# An antibody Fv against a Pseudomonas LuxR-type helix-turn-helix protein

The target, an HTH luxR-type domain-containing protein from Pseudomonas: MNIATITAGNWAGSLGRGLAPRELEATLYAANDLTAKEIARLMGITPGAVSKRLDDAKFKLGVRSIRGLVMEAFKRGLIHTFTPDPQQQNSDCEGVFLA

The starting Fv: VH: EVQLQESGPSLVKPSQTLSLTCSVTGDSDDDYEWSWIRKFPGNKLEYMGYIDGEGDIGYHPSLKSRISITRDTSKNQYYLQLNSVTTEDTATYYCARLSDDYWGQGTSVTVSS VL: DIVLTQSPATLSVTPGDSVSLSCRASQSIINNLHWYQQKSHESPRLLIKYASTLESGIPSRFSGSGSGTDFTLSINSVETEDFGMYFCQQRRSRLRTFGGGTKLEIK

The two are predicted to dock like this:
């Protein structure tokens, strides 16, 4: 019954790989550079609830900041870029990006 | 396990106030946003407004002068008031927790003389 | 406010046909477009969340695509239980808006 992935903008995330569904969802929106208030609006929960989910995700991944959370989730393969075009990734100094 | 149920009058006279209650069982968490939505006879849905556990509220602009959404956390109930109703307010009214797709069964309200 | 325009208003099909329903937003909503089904005398039911993610328990003949302003719900091989109303909803703002709906009816 597990849903394999969810998508938010240019990012996709894998369910069942260490983050709870709402933690993963909030992390994907943070990867789209949204604030907790904007994320709350999208998820239909309170900004306080978003902050709790992000804090839990940070704790689970051993990081201290939202930037750290997104980078560590990407590094572990919990989230990845979603592109409609199979263009190649750029160099390490630019990281992963979508066309 | 979460259940929502709308209750209130099925018939309201024009110019009166429509008052509806959404009763929630199976969850008392303050993390959620709760919405009121109505469906008109022509199968059109209108998002009326919301209230969340932090007390934030928002109303559809067309209803802003007539609508009030409130809550009683001790009873786990959410309330809709719509003042000065007209026949155009005849609809089925739903409460919903949209974040995880819980809806009440809806309550049909007719505004008629 | 964000206006969602659904087309067509009505779609008459025979079971087994494949169909696509359109929803267009007045401004970008990223992927915050959700699809609901509502059958007669029932509450709305979520089918697709975030433009393309199938809700748990929804048959795989339903799929969603699009981002930004232009979104599509596809039903591969319509079944008799699929007839009813289909609504798109945006969640970019807490003042959610619905599209005008598409009625899927038997030909």

Residues are numbered sequentially along each chain, not by an antibody scheme. All structures and changes in binding here are predicted, not measured.

The site includes target helix residues R22, E25, Y29, R41 and L42, the G44–T46 loop, and a short strand at I6–A8. Initially, the heavy chain lies along the loop and reaches R22, K52 and R53, while the light chain meets T7, E25, Y29, R41 and L42. Each mutant is built on the current lead, the best design so far, and compared with it.

## The heavy chain along the G44–T46 loop

Heavy-chain E33R+E54V is predicted to make the Fv bind worse. In the lead, E33 in CDR-H1 makes a backbone-to-backbone hydrogen bond with target G44, and E54 in CDR-H2 hydrogen-bonds to target T46 and the G48 backbone. Valine's side chain cannot form such bonds, and arginine reverses a charge near a basic surface. Either could matter, but the mutant has no reliable pose to inspect.

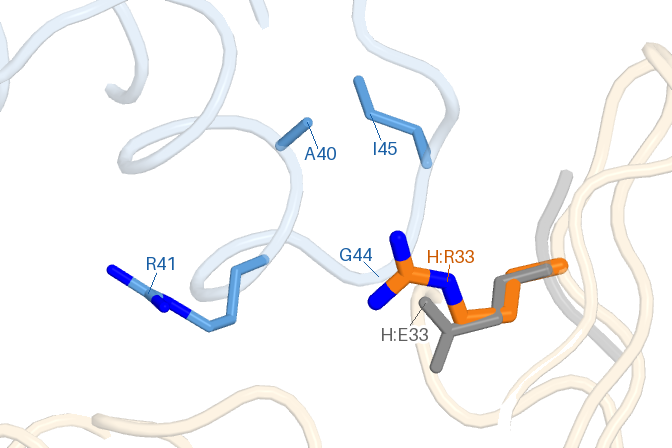
Heavy-chain E33R, laid onto the lead's pose near target R41 and G44, with the old side chain gray, the new one orange and target residues blue. In every panel, a dashed line is a polar contact in that particular model; only those that persist from model to model count as bonds in the text.

Heavy-chain D30T+E33Q with light-chain L54H is predicted to reduce affinity. Heavy-chain D30 only grazes target T46, and light-chain L54 makes no steady contact. Glutamine could in principle keep E33's backbone bond, so the loss of negative charge is a possible cause. With an uncertain pose and three mutations, none can be singled out.

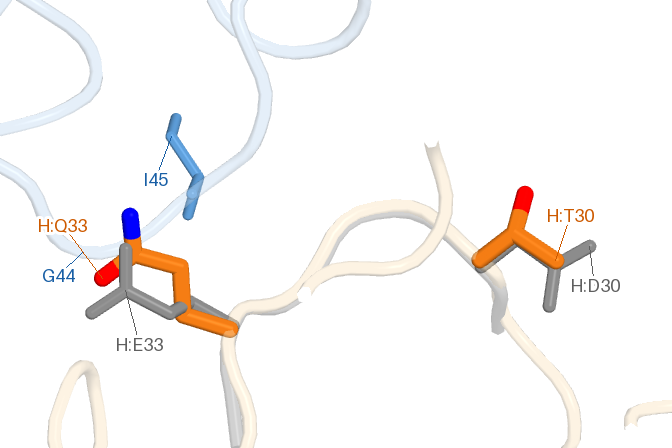
Heavy-chain E33Q and D30T beside target G44 and I45.

The heavy-chain E54D mutant is expected to bind less strongly than the current lead. It has no dependable pose, although aspartate keeps the charge and is just one methylene shorter. The likely lesson is that the carboxylate needs glutamate's reach to meet target T46 and the G48 backbone.

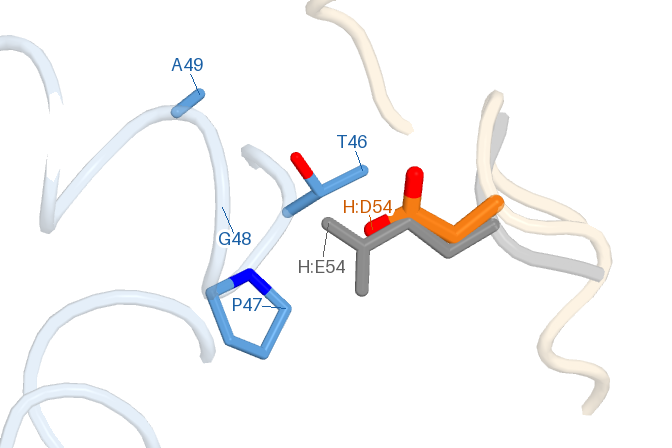
Heavy-chain E54D, laid onto the lead's pose near target T46, G48 and A49.

Heavy-chain D52N against the current lead is a predicted tie. Both side chains rest on target T46 from CDR-H2, suggesting that charge is dispensable here when shape and polarity are kept. Elsewhere, light-chain N32 loses its packing on target L42. The lead stays as it is.

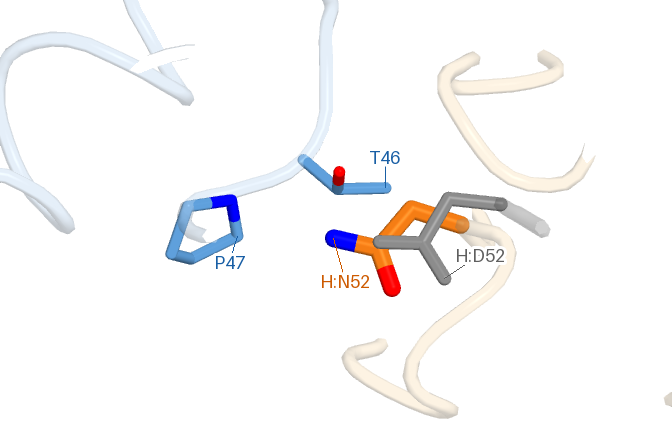
Heavy-chain D52N beside target T46 and P47.

With heavy-chain E54K+S99W and light-chain S93D, predicted recognition is poorer than in the current lead. Lysine puts a positive group where E54 accepted hydrogen bonds. In CDR-H3, the small S99 hydrogen-bonds to target R22 and sits against G44, where tryptophan may not fit. Light-chain S93 merely brushes target R41. No convincing pose emerges to separate these effects, and the starting design remains the lead.

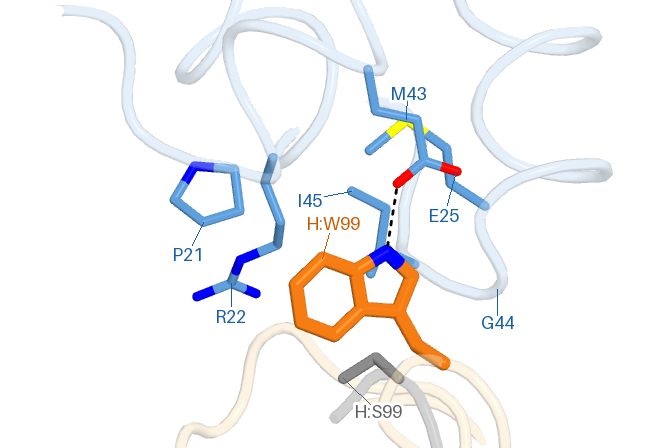
Heavy-chain S99W among target R22, E25, M43 and G44.

## The light chain around Y29 and the strand

The light-chain I30M mutant is predicted to be a stronger binder than the current lead. Isoleucine at this CDR-L1 position has no steady contact, whereas the longer, flexible methionine just reaches target G9, Y29 and N32. Light-chain N31 also gains packing on target T7 and a hydrogen bond to Y29, and heavy-chain S99 adds a backbone bond to target R22. The benefit may therefore come from better seating of the Fv more than from methionine's own contacts. I30M is carried forward.

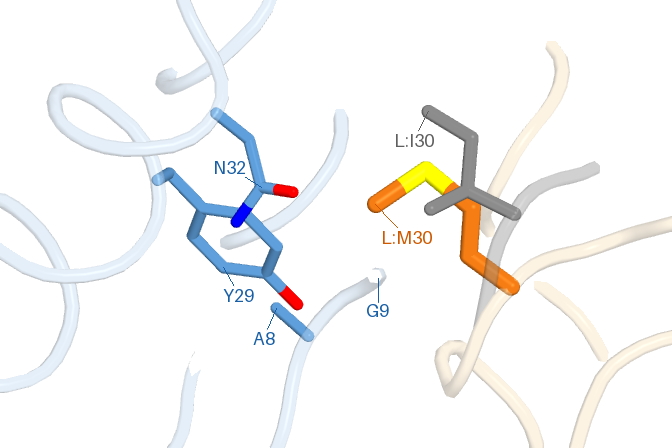
Light-chain I30M near target G9, Y29 and N32.

Light-chain N32L is predicted to make the Fv bind far worse. In this lead, the CDR-L1 asparagine hydrogen-bonds to target Y29 and the L42 backbone while packing on L42. Leucine is similar in size but has no polar group, so it plausibly leaves those partners unsatisfied in this setting. The mutant finds no reliable pose and is dropped.

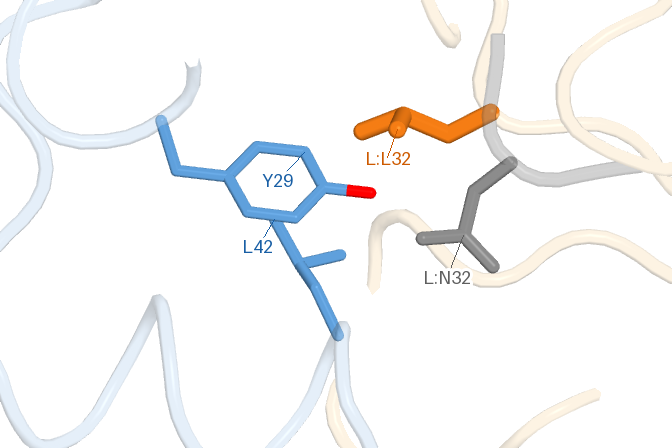
Light-chain N32L beside target Y29 and L42.

Light-chain Y50N is predicted to enhance affinity. The CDR-L2 tyrosine hydrogen-bonds to target E25 and packs on E25 and Y29. Asparagine instead hydrogen-bonds to Y29, and neighboring light-chain K49 forms a salt bridge with E25, perhaps because the ring no longer obstructs it. There are losses too: light-chain N31 gives up its T7 packing and Y29 bond, and light-chain N32 its bond to the L42 backbone. Y50N joins the lead.

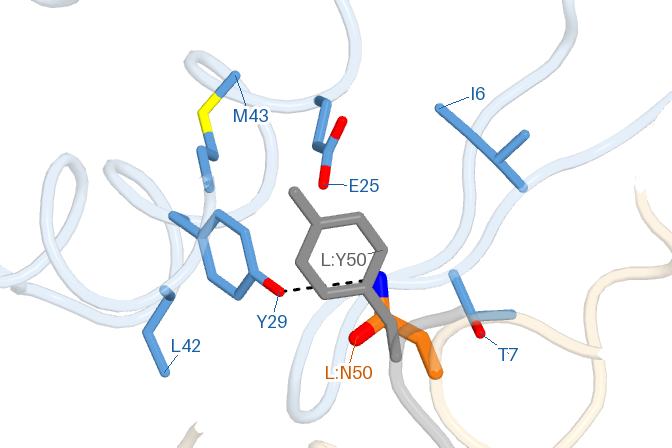
Light-chain Y50N near target T7, E25 and Y29.

The light-chain T53D+S93G mutant is expected to bind more strongly than the current lead. In CDR-L2, T53 only packs on target I6. Aspartate packs on I6 and T7 and hydrogen-bonds to both the side chain and backbone of T7, a natural role for a short acceptor beside a strand. In CDR-L3, glycine gives up serine's faint contact with target R41. The new bonds favor T53D as the explanation, but it is not tested alone. Both mutations are kept.

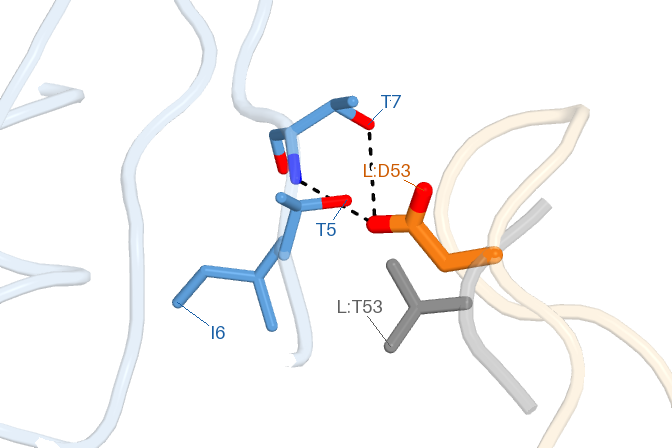
Light-chain T53D beside target T5, I6 and T7.

## Contacts at T46 and G9

Heavy-chain Y50M+D52A+S99A against the current lead gives the predicted advantage to the lead. Heavy-chain Y50 packs on target R41 and D52 on T46, and their replacements hardly reach those partners. A99 still packs on target G44. Heavy-chain E54 also loses its bond to T46, and light-chain N32 its bond to Y29. Thinner packing may loosen the neighboring polar contacts, though no single mutation can be blamed.

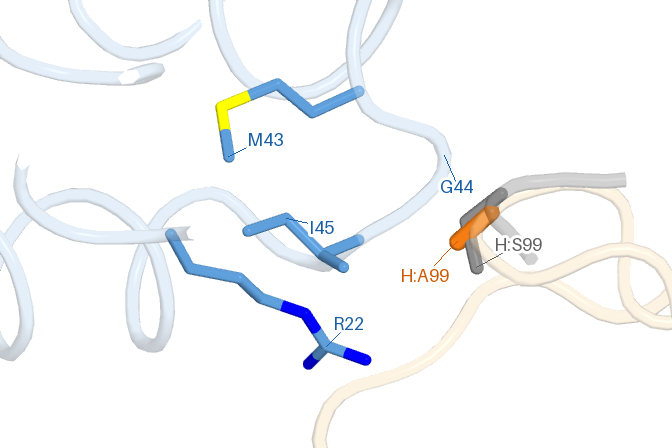
Heavy-chain S99A near target R22, M43 and G44.

In the light-chain N31S+R92L mutant, predicted recognition is poorer than in the current lead. N31 hydrogen-bonds to target T7 and the G9 backbone and packs on G9; the shorter serine keeps only the backbone bond. R92 in CDR-L3 skims target L34 and L42, and leucine skims only L42. Farther away, heavy-chain D31 loses its salt bridge to target R53. A looser hold on the strand is a plausible cause, but R92L may contribute.

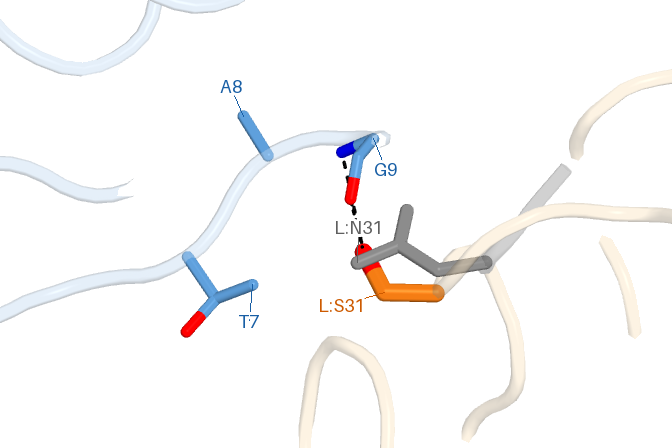
Light-chain N31S beside target T7, A8 and G9.

The heavy-chain Y32F+D52L mutant is predicted to be a weaker binder than the current lead. Phenylalanine packs on target I45 as tyrosine does, and leucine touches I45 as well as T46. However, heavy-chain E54 loses its bonds to T46 and G48, and heavy-chain D31 its salt bridge to target R53. Extra hydrophobic contact apparently does not repay those polar losses. Both mutants with a nonpolar residue at heavy-chain 52 lose the E54–T46 bond, though both carry other mutations.

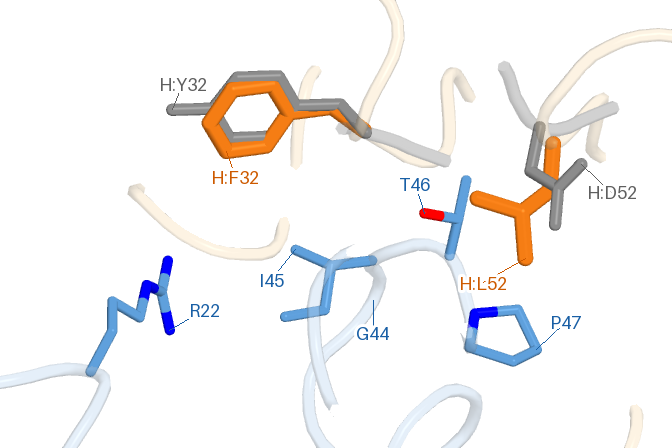
Heavy-chain Y32F+D52L near target G44, I45 and T46.

## The light chain at L42, T7 and R41

Light-chain N32L, made in the present lead, is predicted to make the Fv bind no differently. Asparagine here bonds to target Y29 and packs on L42, while leucine packs on both. Why is the earlier penalty gone? Probably because the asparagine now does less: it has already lost its bond to the L42 backbone, and light-chain N50 has come in as a partner for Y29. In the mutant, light-chain R91 also picks up the L42 backbone. The lead is unchanged.

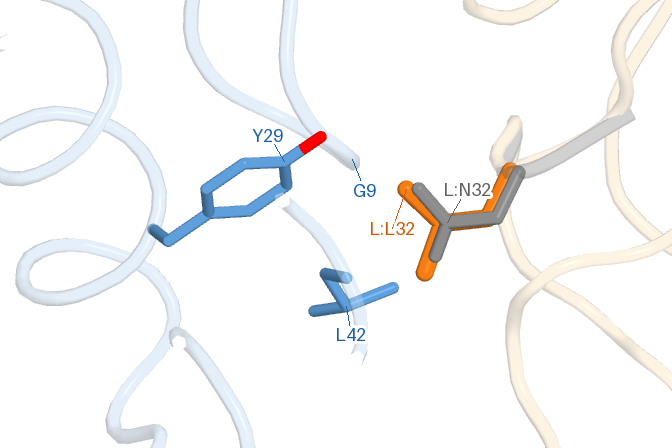
Light-chain N32L near target G9, Y29 and L42.

Light-chain S52T is predicted to preserve affinity. Serine and threonine both make only glancing contact with target T7, so the added methyl group seems to have little to do at this edge of CDR-L2. It is not carried forward.

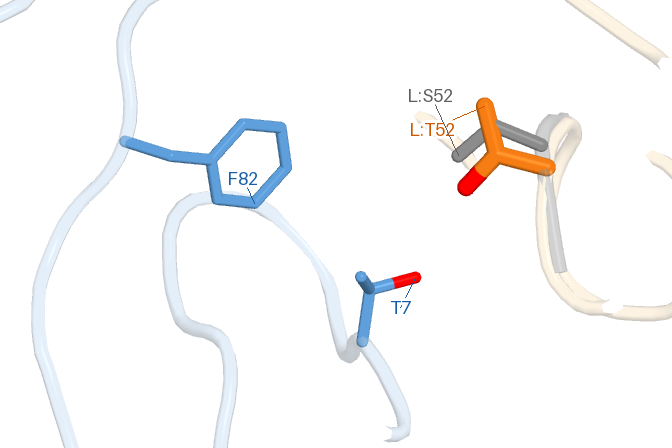
Light-chain S52T near target T7 and F82.

The mutant combining heavy-chain G58D with light-chain N32L+R96T is expected to bind more strongly than the current lead. Heavy-chain 58 has no steady contact before or after, and light-chain L32 keeps the L42 packing without the Y29 bond. In CDR-L3, R96 bonds to the backbone of target R41 but holds a positive charge close to that arginine. Threonine hydrogen-bonds to R41 without the repulsion.

Heavy-chain E33 now packs on R41, heavy-chain S99 bonds to the target M43 backbone, and light-chain M30 packs on target L34, while light-chain R94 loses a backbone bond to R41. Since N32L alone is a tie, charge relief by R96T is an attractive explanation, but it is not isolated from G58D. All three mutations are kept.

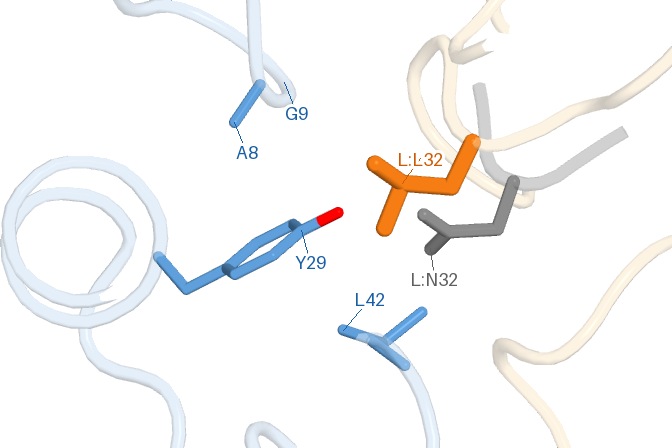
Light-chain N32L near target A8, G9, Y29 and L42.

## The whole interface

That mutant is the best design overall, with a confidently modelled interface and far better predicted binding than the start. It carries heavy-chain G58D and light-chain I30M+N32L+Y50N+T53D+S93G+R96T.

Its sequence: VH: EVQLQESGPSLVKPSQTLSLTCSVTGDSDDDYEWSWIRKFPGNKLEYMGYIDGEGDIDYHPSLKSRISITRDTSKNQYYLQLNSVTTEDTATYYCARLSDDYWGQGTSVTVSS VL: DIVLTQSPATLSVTPGDSVSLSCRASQSIMNLLHWYQQKSHESPRLLIKNASDLESGIPSRFSGSGSGTDFTLSINSVETEDFGMYFCQQRRGRLTTFGGGTKLEIK

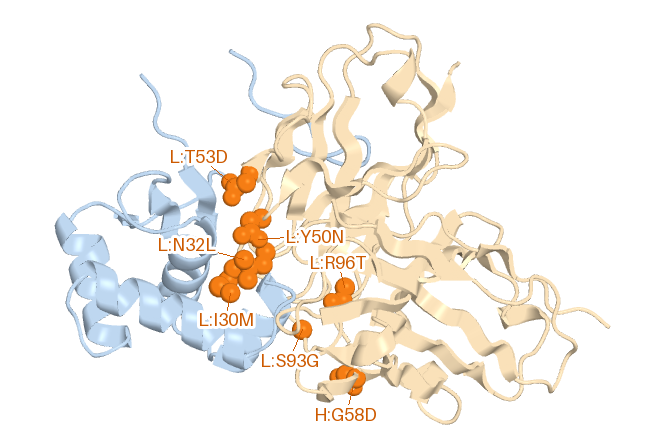
The final complex, with the target pale blue, the Fv pale orange and side chains that differ from the start as orange spheres.

On the heavy chain, the predictions favor keeping the grip on the target's G44–T46 loop. That means a full-length glutamate at 54 for T46 and G48, a short polar residue at 52, an aromatic ring at 32 against I45, and a small serine at 99 near R22. Acidic D31 and E33 bond to the loop backbone and, in the final model, form salt bridges with target R53 and R41, while Y50 packs on R41.

On the light chain, they favor methionine at 30, and N31 and D53 for hydrogen bonds along target T7–G9. Asparagine at 50 serves target Y29, with K49 free to pair with E25. A neutral, polar residue at 96 appears to suit target R41.

The predictions argue against shortening heavy-chain E54 and, less directly, against bulk at heavy-chain 99, positive charge beside target R41, and trading hydrogen bonds near T46 for hydrophobic contact. They support leucine at light-chain 32 only where other residues can satisfy target Y29 and the L42 backbone.